# A minibinder's interface with a TetR family regulator

The starting design is a 91-residue helical minibinder that lays its second helix across the target, a TetR family transcriptional regulator C-terminal domain-containing protein from Bacteroidota. All structures and binding effects here are computed, not measured.

Target: MNQFKELLERSEQPIELIKNFFLGIADEGEKSHKKGCIVANTIVEMTFVDEDLEKEAAQILKDTEALYTNTIISEQRKGNLQSAISADVLGKHLITLWCGINSSRRIYPDRNILHQQIELQLQILQ

Starting design: SRFVDRDEYEAFAARYRNGSGPDSMELRAIFIIDQIEAFIERLRRRHGGHDGKRADRILRRIRRRLEEMMERFKDDPFIRRLIEELLEMLD

On that helix, L27 and F31 sit against target F4 and F21, D34 hydrogen bonds to the target's N-terminal backbone, and F39 and R42 lie against target I60. The first and third helices flank it with packing and salt bridges. Residues belong to the binder unless marked as the target's.

## The second helix and its neighbors

The first design changes I to V at position 30, F to N at 31, F to L at 39 and R to E at 65. Both phenylalanines cover hydrophobic patches, while I30 touches target F4 and R65 target I38. With these edits, the binder likely ranks alongside the starting design, which is kept. L39 retains target V39, T42 and I60, suggesting that leucine can replace the ring. N31 loses target T64 and W98 with no evident net cost.

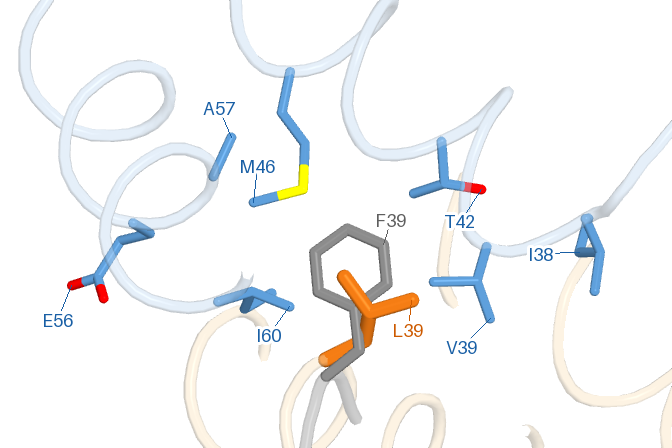
F to L at position 39 near target V39, T42 and I60, with the old side chain gray, the new one orange and target residues blue. Throughout, dashed lines are the polar contacts of just the one model drawn; a bond that most other predictions lack is treated as absent in the text.

Next come S to T at position 1, R to L at 42 and R to L at 65. S1 grazes the target, R42 pairs with target E56, and R65 bonds to the backbone of target G36. One would expect this variant to bind more weakly than the best design so far. Both leucines still touch the target, but neither can form arginine's polar bonds, which may explain the drop.

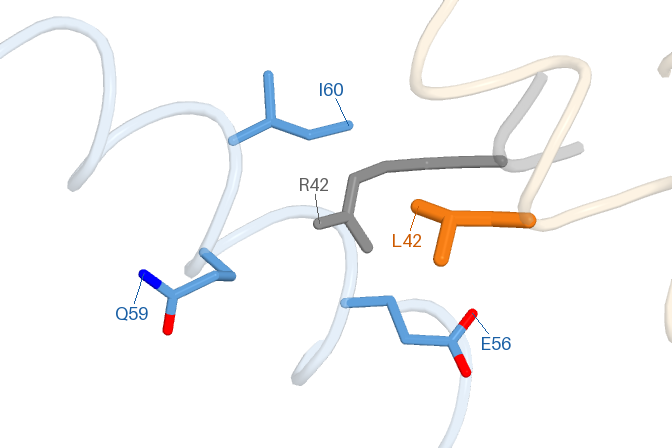
R to L at position 42, beside target E56, Q59 and I60.

Another design changes R to A at position 6, F to H at 12, F to Y at 31 and I to G at 32. R6 pairs with target E6, F12 covers target L7, F31 reaches target T64, and I32 has no lasting contact. The modelled complex seems just as tightly bound. Y31 keeps the ring's contacts and hydrogen bonds to target T64, perhaps offsetting losses on the first helix.

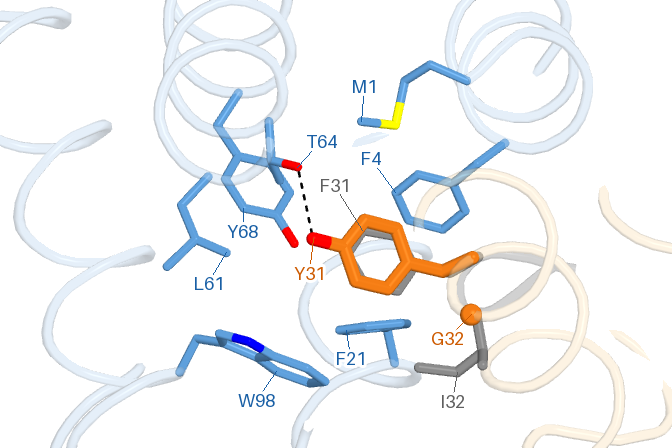
F to Y at position 31 and I to G at 32, with target F4, F21, T64 and W98.

## The patch around target V39 and I60

Here the edits are G to H at position 19, Q to F at 35 and R to T at 42. The G19 backbone bonds to target N20, while Q35 and R42 share target I60. Relative to the best design so far, the edits are predicted to weaken the association. F35 meets the same residues as glutamine, so the lost bond to target N20 and salt bridge to target E56 are likelier causes.

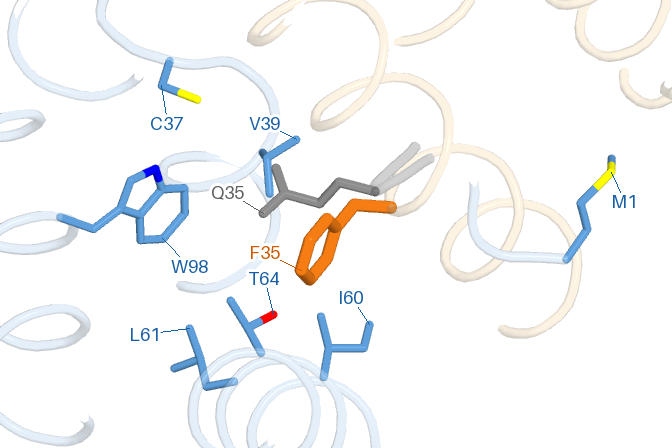
Q to F at position 35, near target V39 and I60.

The next design changes R to Y at position 6, L to I at 27, F to N at 39 and E to R at 68. R6 and E68 form salt bridges, L27 touches target L17 and F21, and F39 touches target V39 and I60. The binder likely ranks far below the best design so far. No reliable placement emerges, so contacts cannot explain this, though disturbing two hydrophobic sites is a plausible cause.

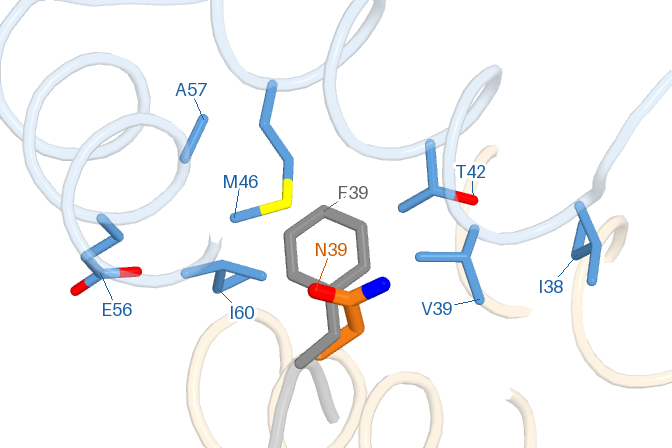
F to N at position 39, with target V39, T42, A57 and I60.

A further design makes A to S at position 13, I to M at 30, F to Y at 39 and A to G at 55. The alanines only brush the target, I30 meets target Q3 and F4, and F39 fills this patch. One would expect weaker binding. M30 adds target L7, but Y39 loses target V39 and I60, possibly because its hydroxyl fits poorly there. Glycine may also loosen the third helix.

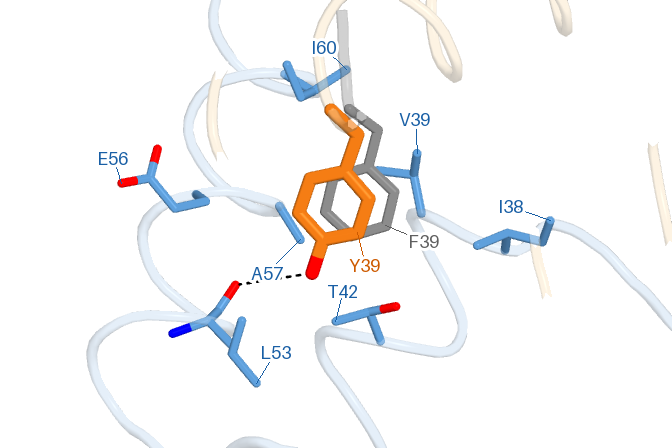
F to Y at position 39, among target V39, T42, E56, A57 and I60.

## The target's N-terminal helix and nearby contacts

The edits now are R to K at position 6, L to A at 43 and D to L at 51. R6 pairs with target E6, L43 grazes target L53, and D51 sits near the like-charged target D50 and D52. The computed complex seems just as tightly bound. Neither K6 nor L51 holds a contact, so relief of repulsion may balance the lost salt bridge.

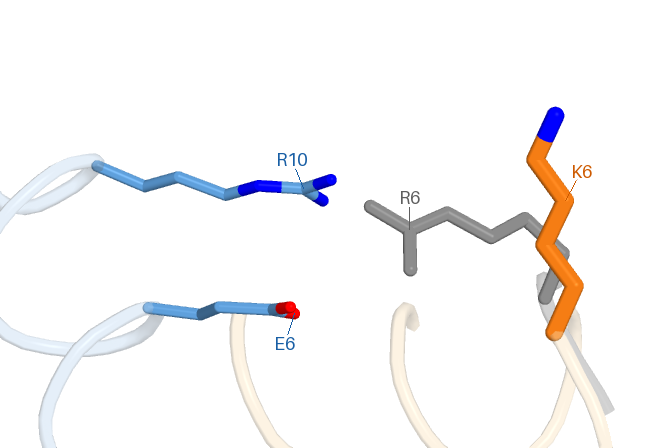
R to K at position 6, with target E6 and R10.

Next are D to I at position 34, R to N at 42, L to I at 43 and E to V at 68. D34 bonds to the backbone of target Q3 and F4, R42 and E68 form salt bridges, and L43 makes little contact. The edits are predicted to weaken the association greatly. The binder has no dependable pose to inspect, but isoleucine's side chain cannot hydrogen bond, and removing two salt bridges may compound that loss.

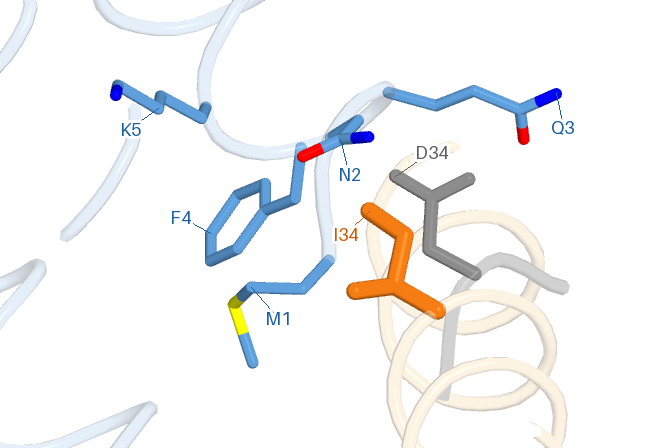
D to I at position 34, near target M1, N2, Q3 and F4.

Another design changes R to H at position 17, N to S at 18, F to Y at 31 and Q to E at 35. R17 and N18 lie by target E12, F31 by target F4, and Q35 by target V39. Probably, the edits leave the binder binding just as tightly. The loop loses its contacts, while Y31 again bonds to target T64 and E35 packs as glutamine does. Either the loop contributes little or the new bond compensates.

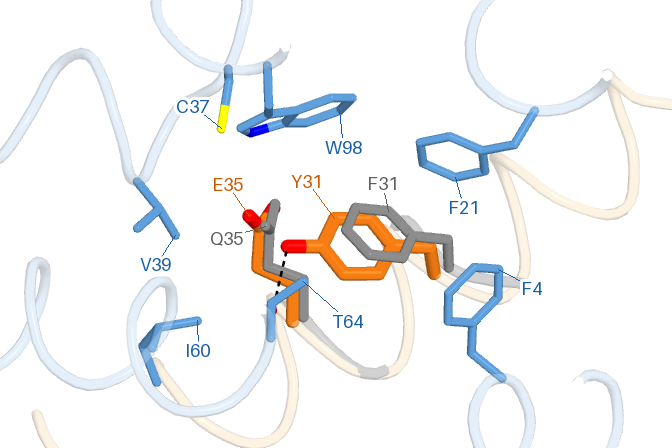
F to Y at position 31 and Q to E at 35, with target F4, V39, I60 and T64.

The following design changes Y to W at position 9, D to T at 34, D to Y at 56 and I to V at 62. Y9 and D34 bond to the target's N-terminal backbone, I62 touches target I38, and D56 has no stable partner. The binder likely ranks far below the best design so far. W9 bonds to target E6 instead, and T34 keeps the backbone bond to target F4 but not Q3. Other designs lose Y9's backbone bonds without a net penalty, making position 34 the stronger suspect.

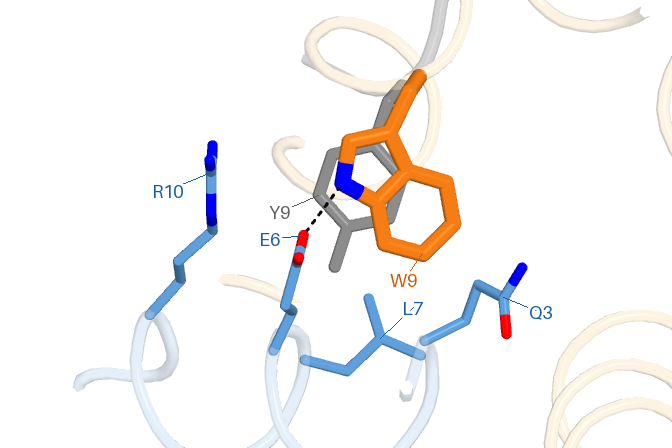
Y to W at position 9, beside target Q3, E6, L7 and R10.

## The charged rim

This design changes I to V at position 30, R to E at 61 and R to E at 64. I30 touches target Q3 and F4, R61 pairs with target E45, and R64 has no lasting contact. One would expect it to bind more tightly, and all three edits carry forward in the new best design so far. V30 keeps the same partners, E61 trades the salt bridge for packing against target I38, and F78 and L82 reach target Q3. A small shift in seating may help, but the contacts single out no edit.

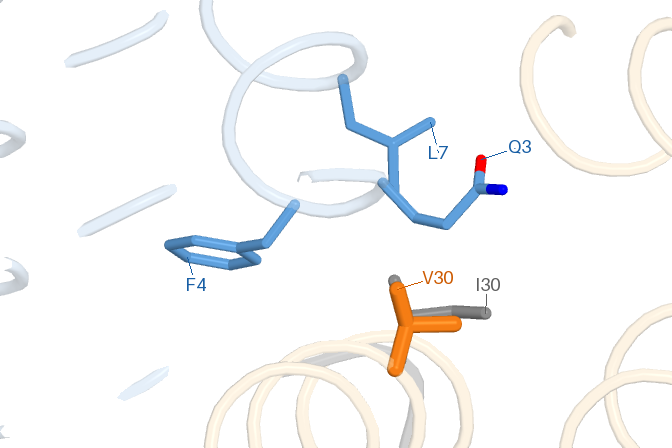
I to V at position 30, with target Q3, F4 and L7.

On that background come R to D at position 17, S to N at 20 and E to D at 68. R17 lies near the like-charged target R10, S20 bonds to target N20, and E68 pairs with target K35. The modelled complex seems just as tightly bound. D17 pairs with target R10 and D68 with target K31 and K35, while position 20 loses its bond. Salt bridges at the rim may be worth little in water.

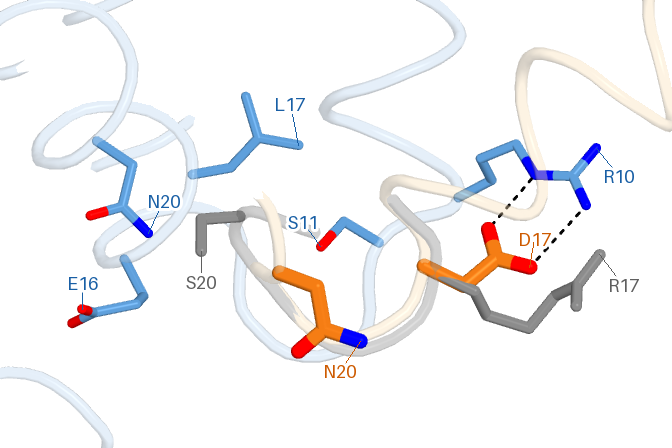
R to D at position 17 and S to N at 20, near target R10, S11 and N20.

## The surface from target F4 to E28

The next edits are L to M at position 27, R to H at 28, D to Q at 34 and R to Y at 42. L27 touches target F4, R28 and R42 pair with target E28 and E56 respectively, and D34 holds the target backbone. Relative to the best design so far, the predicted association weakens. M27 leaves target F4, both salt bridges go, and Q34 makes no backbone bonds, perhaps because it is too long. Any of these losses could contribute.

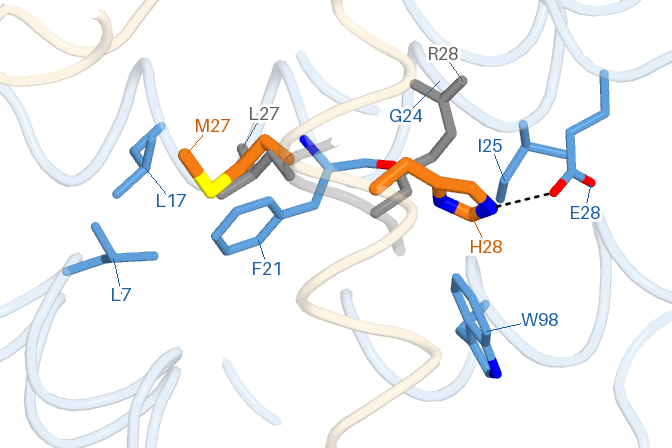
R to H at position 28 and L to M at 27, with target L17, F21 and E28.

Another design changes I to K at position 32, D to N at 34, R to Y at 46 and R to H at 54. I32 has no stable partner, D34 bonds to the target backbone, and both arginines pair with target D50. Probably, the edits leave the binder binding more tightly, and all four carry forward. K32 pairs with target E28, and N34 keeps both backbone bonds while adding a hydrogen bond to target Q3. Y46 bonds to target D50, and H54 stays against target M46 and V49. Together, the gains seem to outweigh the lost arginine salt bridges.

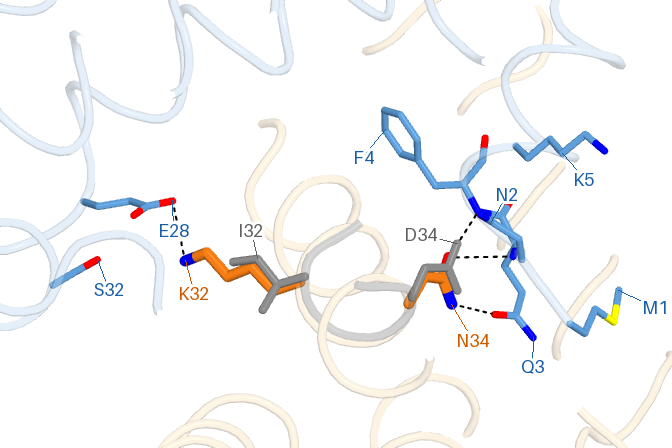
D to N at position 34 and I to K at 32, with target Q3, F4 and E28.

From there, a design makes A to I at position 13, S to Q at 24 and R to S at 28. A13 grazes target L7, S24 bonds to the backbone of target N20, and R28 stretches from target F21 to E28. The binder likely ranks alongside the best design so far, which is kept. S28 covers less surface but hydrogen bonds to target E28, and Q24 bonds to target N20. New packing of I13 against target L7 and R10 may compensate.

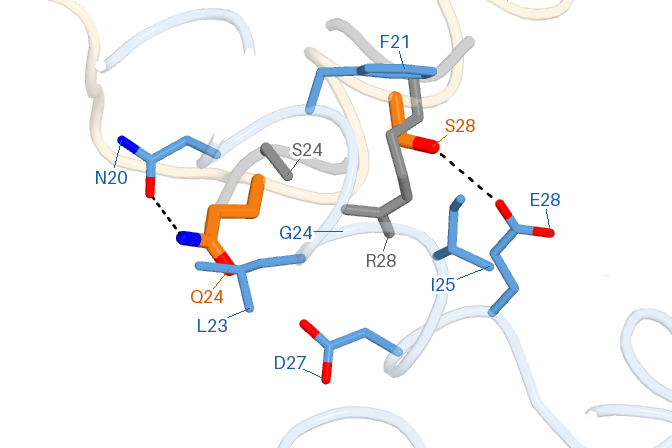
R to S at position 28 and S to Q at 24, near target N20, G24 and E28.

A further design changes A to I at position 13, L to K at 27, F to Q at 31 and N to K at 34. A13 brushes target L7, and the other three all contact target F4. One would expect much weaker binding than for the best design so far. No trustworthy pose results, but polar side chains on the aromatic patch and the loss of N34's bonds are plausible causes.

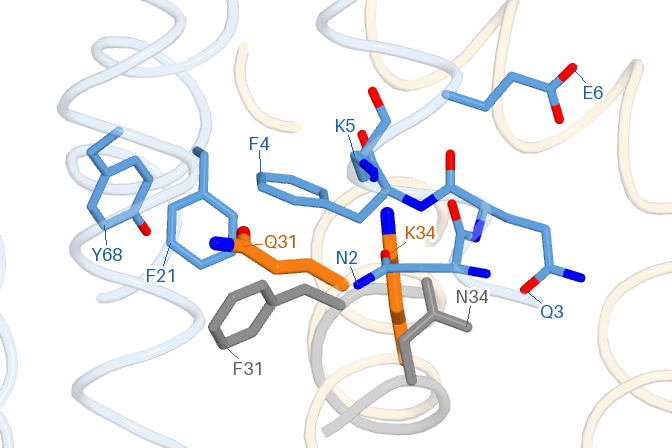
F to Q at position 31 and N to K at 34, laid onto the earlier design's pose near target Q3, F4 and F21.

## The whole interface

The best design overall is predicted to bind more tightly than the start, and carries V30, K32, N34, Y46, H54, E61 and E64.

Final design: SRFVDRDEYEAFAARYRNGSGPDSMELRAVFKINQIEAFIERLRRYHGGHDGKHADRILREIRERLEEMMERFKDDPFIRRLIEELLEMLD

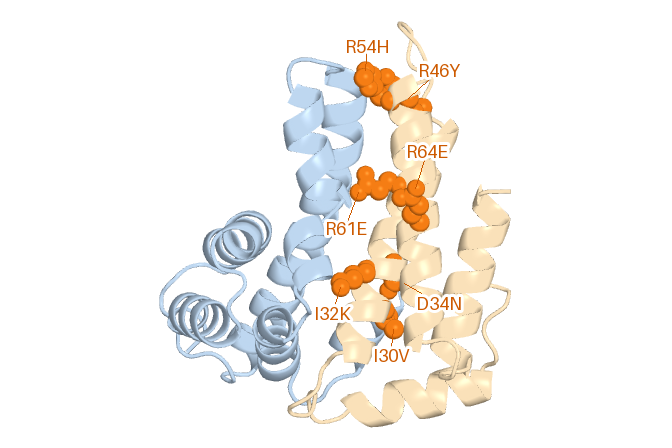
The final complex, with the target pale blue, the binder pale orange and side chains that differ from the start as orange spheres.

The predictions favor an interface carried by the second helix, although grouped edits make each preference an inference. Position 34 suits asparagine or aspartate, which bond to the backbone of both target Q3 and F4. Position 42 suits arginine, which packs along target I60 and pairs with target E56. Position 27 suits leucine against target F4, L17 and F21. Every design with another residue at one of these three positions is predicted to bind more weakly.

Position 39 favors a nonpolar phenylalanine or leucine over tyrosine or asparagine. At 31, phenylalanine and tyrosine reach target T64 and W98, though one design tolerates asparagine. Positions 6 and 17 are permissive, and extra salt bridges at the rim do not reliably help. The predictions argue most against disrupting the backbone bonds at 34, removing the arginine at 42, or making several hydrophobic contacts polar at once.